A leucine at the end of a helix lies at the heart of this site on a bacterial amidohydrolase-related domain-containing protein, with histidines to one side and charged residues to the other.

Target sequence: MDATGTGKAFILPLETGEGGVTLRTETVLHAYHRYPDRIIPFCQTDIRQPDVIERIRAFHLLGCRGIGEQKEHLPLKDRRVEAVIALCDELNWPITIHFQDGPNGYNQGIADDLETYLQRYKTVRIIGHAQSWWSHISADVPPAEETLYPTGPVKPGGLLDRLLGEYPNLYGDMSAGSGFNALSRDEDFTAGFIERNSRQLLFGSDCPCYDGRGENFKGQCYSTQLQDFLKRIVSDEETLADLFYNNHLRALEGTA

Starting minibinder: SIPREHVLPHLLAFVKEFAKQNGVTVRERTDDDDDDDDVDEDEAGKRVFIAIFPTGEKRKLILN

Folding the sequences together gives this model.
């Protein structure tokens, strides 16, 4: 694919409400239509609005190929969350879901409800992201009210290993501080985790440094830090190609 | 909550104007246009719009 994408860059839309550049779906779509060989447009919209299904279908009509980050203050089991996942299943789309348990979180209840959707919707690719997704690298998950960034040794048998092993329609996004925290806390465990799940883990899916997205002007670059870490801990070139490139294509295109 | 019929005309107007600005042809499929083999039973009785991109790529919007 990158052989066919000479000079091609994937630009995922991201609306960040705080401390960063906000990029609307319409702006990403205009950029896509100006540079159709360089941009893969994703969409984001407030799923609490009554026209969300029609709006996402319109974005699909105009060129979108997935939902960049679903991040609303709703429990994961909310019927509106399910309706959007079901639509992505119909459209053969990936969807990135921000998981943050706790009373002011997003898509709460990952341990109780994610597997139901993976069983029910086989075509959508659900891409797990954020603090409560990564807390489940370990079987020992502290309450979200105590910490969203657990430290110390990883206990085998966590939710992530089981679900990634059982469901080919699930991927994990290694971006951001929550991903780096989880992957760096127990390096020997992480090497095994990546080896077991190497075809379903994504690096930099939302934040390549070279396109000006994903780094804030405060000089923090978790993408570079994580990239260096992964290159140190992973020696297999095919595994690195999967993490940095091939799995993005698999998530984008799907098998159906 | 706001009934969907009040927002649909605004959404379709956005789609048509965006398509015009970007060289995307959007048309509504009708019974008279094409009663042949392109109609899926899942689409029967629904409004179907077809977008044709400058690259030749086609996409559908299916509305109840």

That leucine, target Leu62, meets Phe14 and Phe18 from the binder's helix and Phe53 from its first strand. The binder's second strand lies against the target's neighbouring Leu61. All structures and binding outcomes here are predicted by computer, and none is measured.

## Candidate 1: R4I and F14I

R4I with F14I reduces predicted binding. In the binder's helix, Arg4 grazes target Pro50, while Phe14 rests against Glu26 and Leu62. The variant cannot be placed reliably, perhaps because isoleucine lacks the ring's reach.

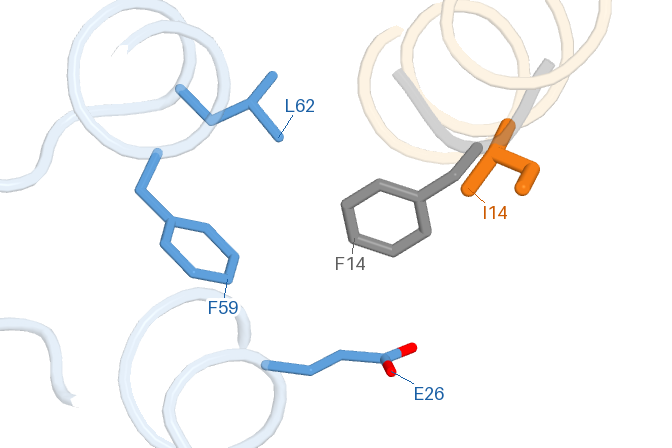
F14I beside target Glu26, Phe59 and Leu62, with the old side chain gray, the new one orange and target residues blue. In every panel, a dashed line is a polar contact in that particular model; the text counts only contacts that most of the models share.

## Candidate 2: F18M and N22H

F18M and N22H together are expected to hurt. Helix residue Phe18 spans target Leu29, His30, His33 and Leu62, and Asn22 adjoins His33. No dependable complex emerges. Flexible methionine may cover this patch poorly, although either edit could be responsible.

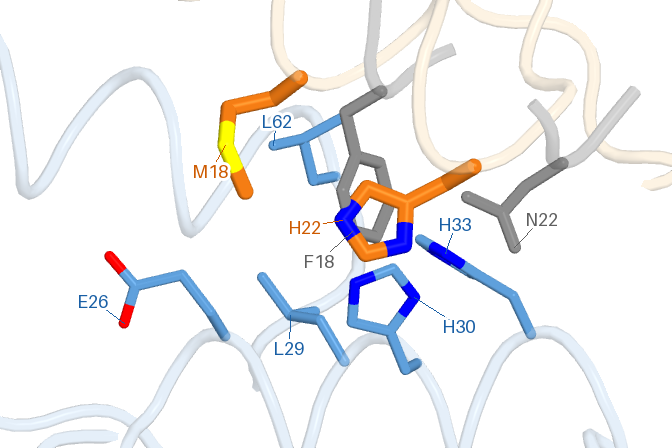
F18M and N22H near target Leu29, His30, His33 and Leu62.

## Candidate 3: E5S and K20P

Pairing E5S with K20P brings a predicted loss. Neither original residue holds a steady target contact, yet the variant's placement becomes uncertain. Proline lacks a backbone amide hydrogen and may distort the helix carrying both positions.

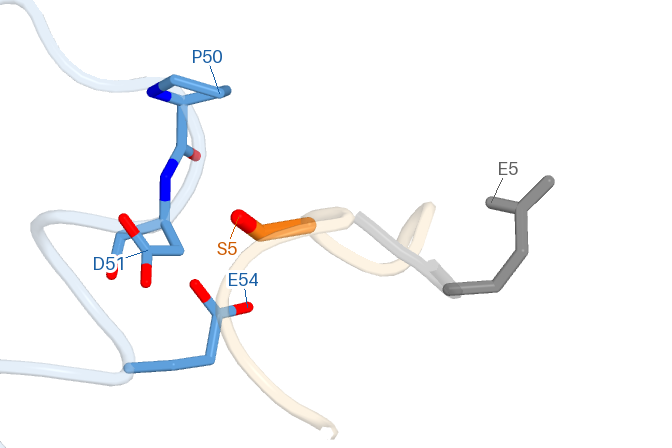
E5S with target Pro50, Asp51 and Glu54.

## Candidate 4: F53G and R59Y

With F53G and R59Y, predicted binding is reduced. Binder Phe53 covers target Tyr32, His33, Leu62 and Gly63, while second-strand Arg59 hydrogen-bonds to the backbone of His60, Gly63 and Cys64. Glycine has no side chain and tyrosine cannot reproduce arginine's donors, which may explain why no convincing fit appears.

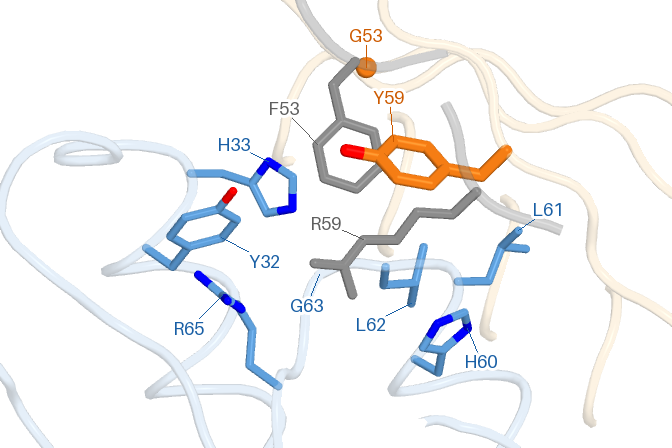
F53G and R59Y amid target Tyr32, His33, His60 and Gly63.

## Candidate 5: A51E and K60R

The strand edits A51E and K60R give a predicted loss. Binder Ala51 sits against target Leu61, and Lys60 only brushes His60 and Leu61. The new contacts are uncertain, but a charged glutamate plausibly suits that leucine less than a small methyl group does.

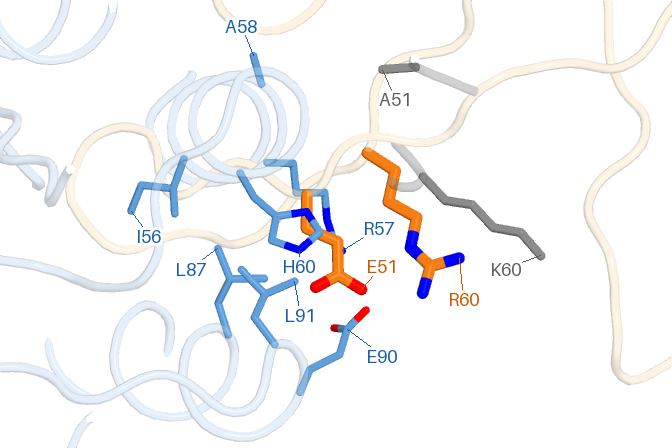
A51E and K60R with target Arg57, His60 and Glu90.

## Candidate 6: F14W and I62V

F14W with I62V yields a large predicted gain. Binder Trp14 keeps the contacts with target Glu26 and Leu62 and adds Phe59, though binder Arg59 stops packing against His60. Second-strand Val62 skims target Arg57 just as isoleucine did, so the broader indole ring is the likelier cause, although it is not tested alone. Both edits enter the working design.

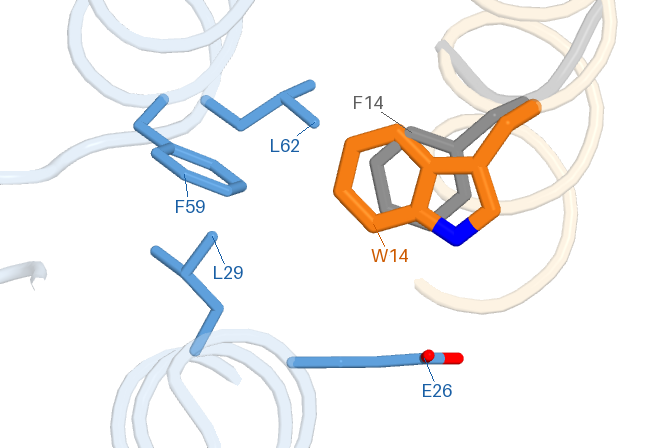
F14W among target Glu26, Leu29, Phe59 and Leu62.

## Candidate 7: F53E and K60G

F53E and K60G are expected to hurt greatly. Binder Phe53 lies against target His33, Leu62 and Gly63, whereas Lys60 is peripheral. The variant has no trustworthy placement. A carboxylate may be costly beside Leu62, and glycine may loosen the second strand.

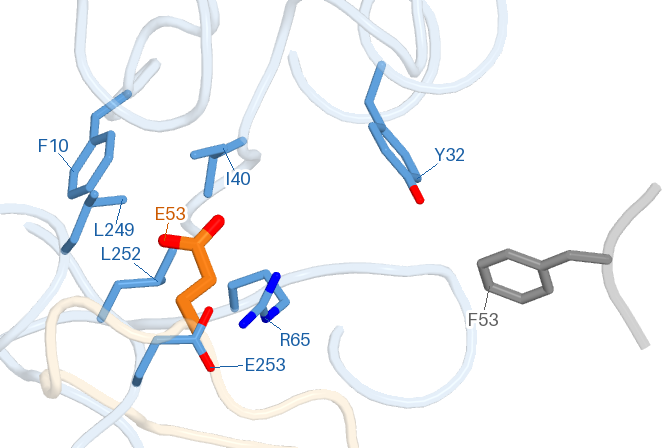
F53E with target Tyr32, Arg65 and Glu253.

## Candidate 8: N22H and K60L

Under N22H and K60L, predicted binding is sharply reduced. Binder His22 retains asparagine's hydrogen bond to target His30 and its contact with His33, and now also packs against His30. Leu60 remains as marginal as the lysine it replaces. These contacts do not explain the loss.

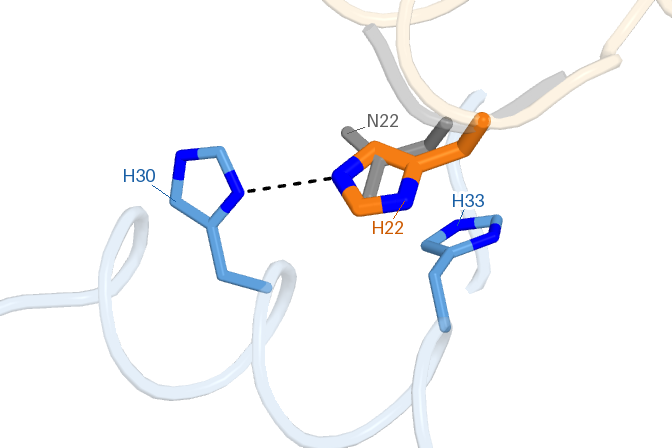
N22H beside target His30 and His33.

## Candidate 9: V7A and L11F

V7A plus L11F produces a large predicted loss. On the binder's helix, Val7 meets target Asp51, and Leu11 nestles among Glu54, Arg55 and Ala58. No reliable new arrangement is found. Phenylalanine may crowd the leucine's niche, while alanine offers less surface.

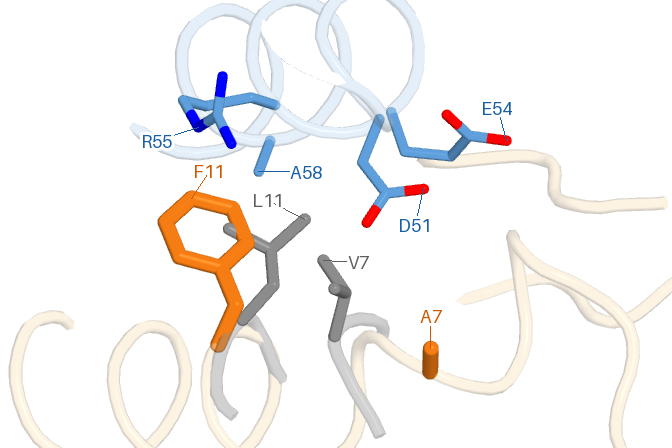
V7A and L11F facing target Asp51, Glu54, Arg55 and Ala58.

## Candidate 10: F53L and L63Q

Combining F53L with L63Q greatly reduces predicted binding. The edits alter the ring over target Leu62 and the second-strand leucine against target Glu54, leaving the complex poorly defined. Position 53 stays hydrophobic, so its changed shape or glutamine's polarity could be at fault.

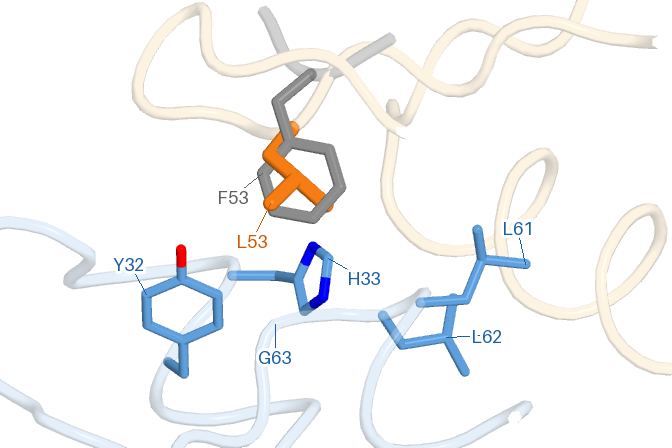
F53L near target Tyr32, His33, Leu62 and Gly63.

## Candidate 11: V7R and V24L

V7R and V24L are expected to help. Binder Arg7 keeps valine's contact with target Asp51 and extends to Pro50. Its charge may suit the aspartate, though no salt bridge is modelled. In the binder's loop, Leu24 settles against target His33 and Leu62, where valine only grazed His33, and Arg59 regains its packing against His60. The working design takes both edits.

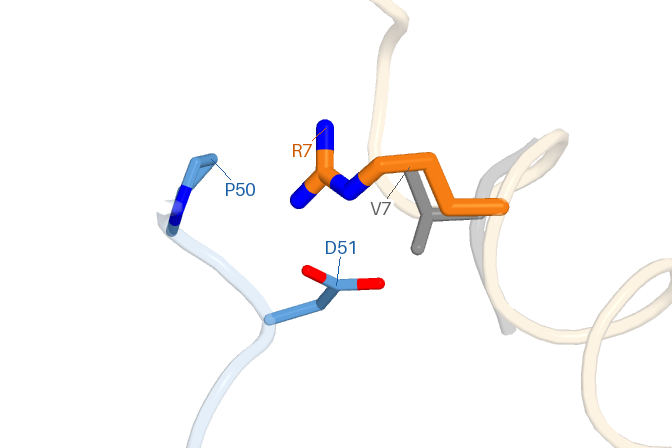
V7R beside target Pro50 and Asp51.

## Candidate 12: L11R and F53V

L11R with F53V brings a steep predicted loss. The variant's contacts cannot be assigned with confidence. Arginine puts positive charge where Leu11 met target Arg55 and Ala58, and valine may be too short to replace Phe53 over Leu62.

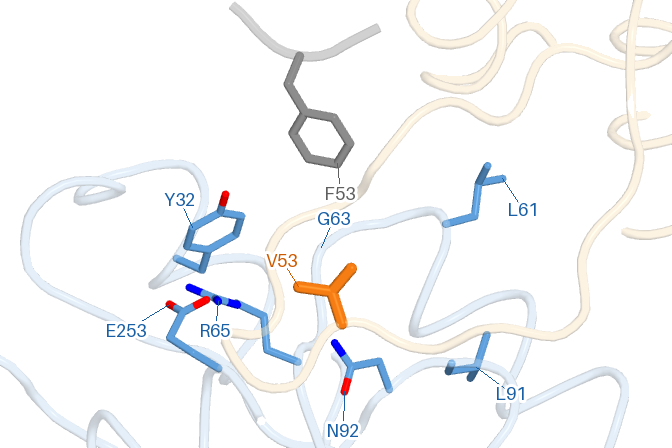
F53V with target Tyr32, Leu61, Gly63 and Arg65.

## Candidate 13: W14F and F53N

After W14F and F53N, predicted binding is much reduced. Binder Phe14 touches the same target residues as tryptophan, but Asn53 gives up His33, Leu62 and Gly63. Binder Leu24 also loses Leu62, while Gln21 gains His30. Thinner hydrophobic cover around target Leu62 is a plausible cause.

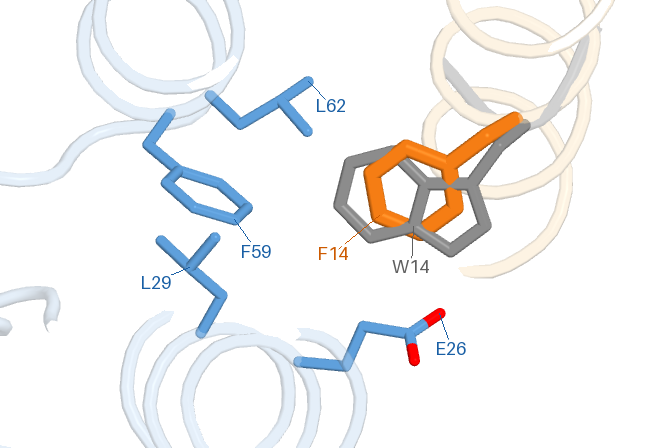
W14F among target Glu26, Leu29, Phe59 and Leu62.

## Candidate 14: V26Y and F49I

V26Y and F49I leave predicted binding essentially unchanged. The binder's loop Val26 and first-strand Phe49 only skim target Leu61. Ile49 still does, Tyr26 makes no lasting contact, and Leu24 slips off target Leu62. Both edited positions appear peripheral, and neither edit is kept.

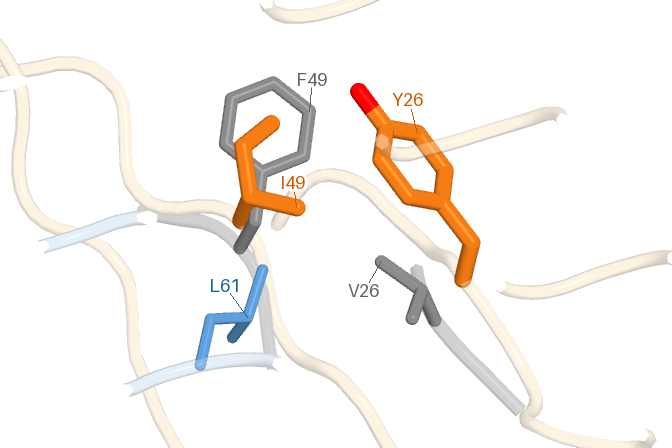
V26Y and F49I around target Leu61.

## Candidate 15: L8I and F53I

With L8I and F53I, predicted binding is improved. Helix residue Ile8 rests against target Glu54, which leucine hardly reached. Ile53 keeps target Leu62 and Gly63 but releases His33, while binder Pro54 gains Tyr32 and His33. Binder Gln21 picks up His30, and Leu24 loses Leu62. Compact, strand-favoring isoleucine may let the adjacent loop approach the target. Both edits join the working design.

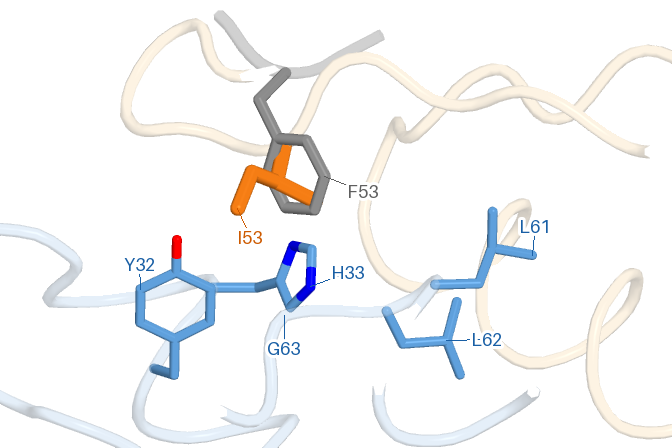
F53I near target Tyr32, His33, Leu62 and Gly63.

## Candidate 16: R7V and W14F

The reversions R7V and W14F are expected to hurt severely. They shrink the side chains facing target Pro50 and Asp51 and target Glu26, Phe59 and Leu62, and no credible complex remains. At least one of the larger residues therefore seems important.

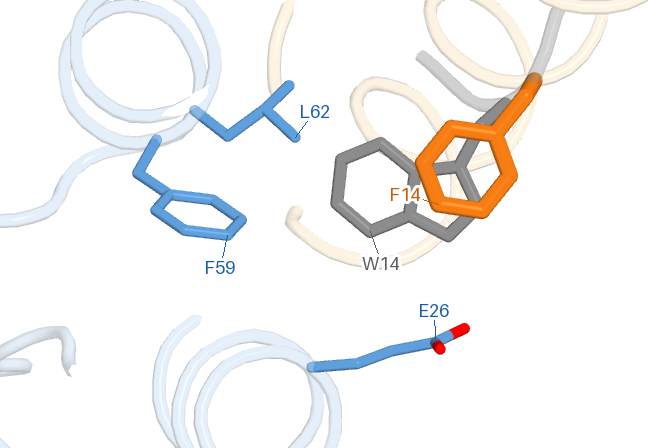
W14F with target Glu26, Phe59 and Leu62.

## What the target wants

Candidate 15 is the best design overall: SIPREHRIPHLLAWVKEFAKQNGLTVRERTDDDDDDDDVDEDEAGKRVFIAIIPTGEKRKLVLN

It carries V7R, L8I, F14W, V24L, F53I and I62V, with a confidently modelled interface and a large predicted gain over the start.

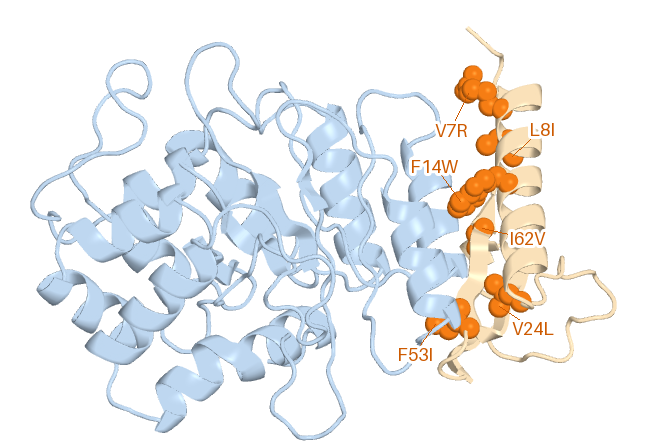
The final complex, with the target pale blue, the binder pale orange and side chains that differ from the start as orange spheres.

The predictions favor hydrophobic cover around target Leu62, supplied by binder Trp14, Phe18 and Ile53. Toward the target's charged patch, they favor aliphatic Ile8, Leu11 and Leu63 against Glu54, a long Arg7 over Pro50 and Asp51, and Arg4 in a salt bridge with Glu54.

On the histidine side, binder Asn22 hydrogen-bonds to target His30, while nonpolar Leu24 and Pro54 meet His33. The binder's small Ala51 and its Leu61 cover the target's Leu61, and Arg59 donates hydrogen bonds to the backbone of target His60 and Cys64.

Because the edits come in pairs, individual cautions are inferences. The predictions disfavor smaller residues at binder position 14, glycine or polar residues at 53, extra bulk or charge at 11, charge at 51, histidine at 22 and proline at 20 within the helix.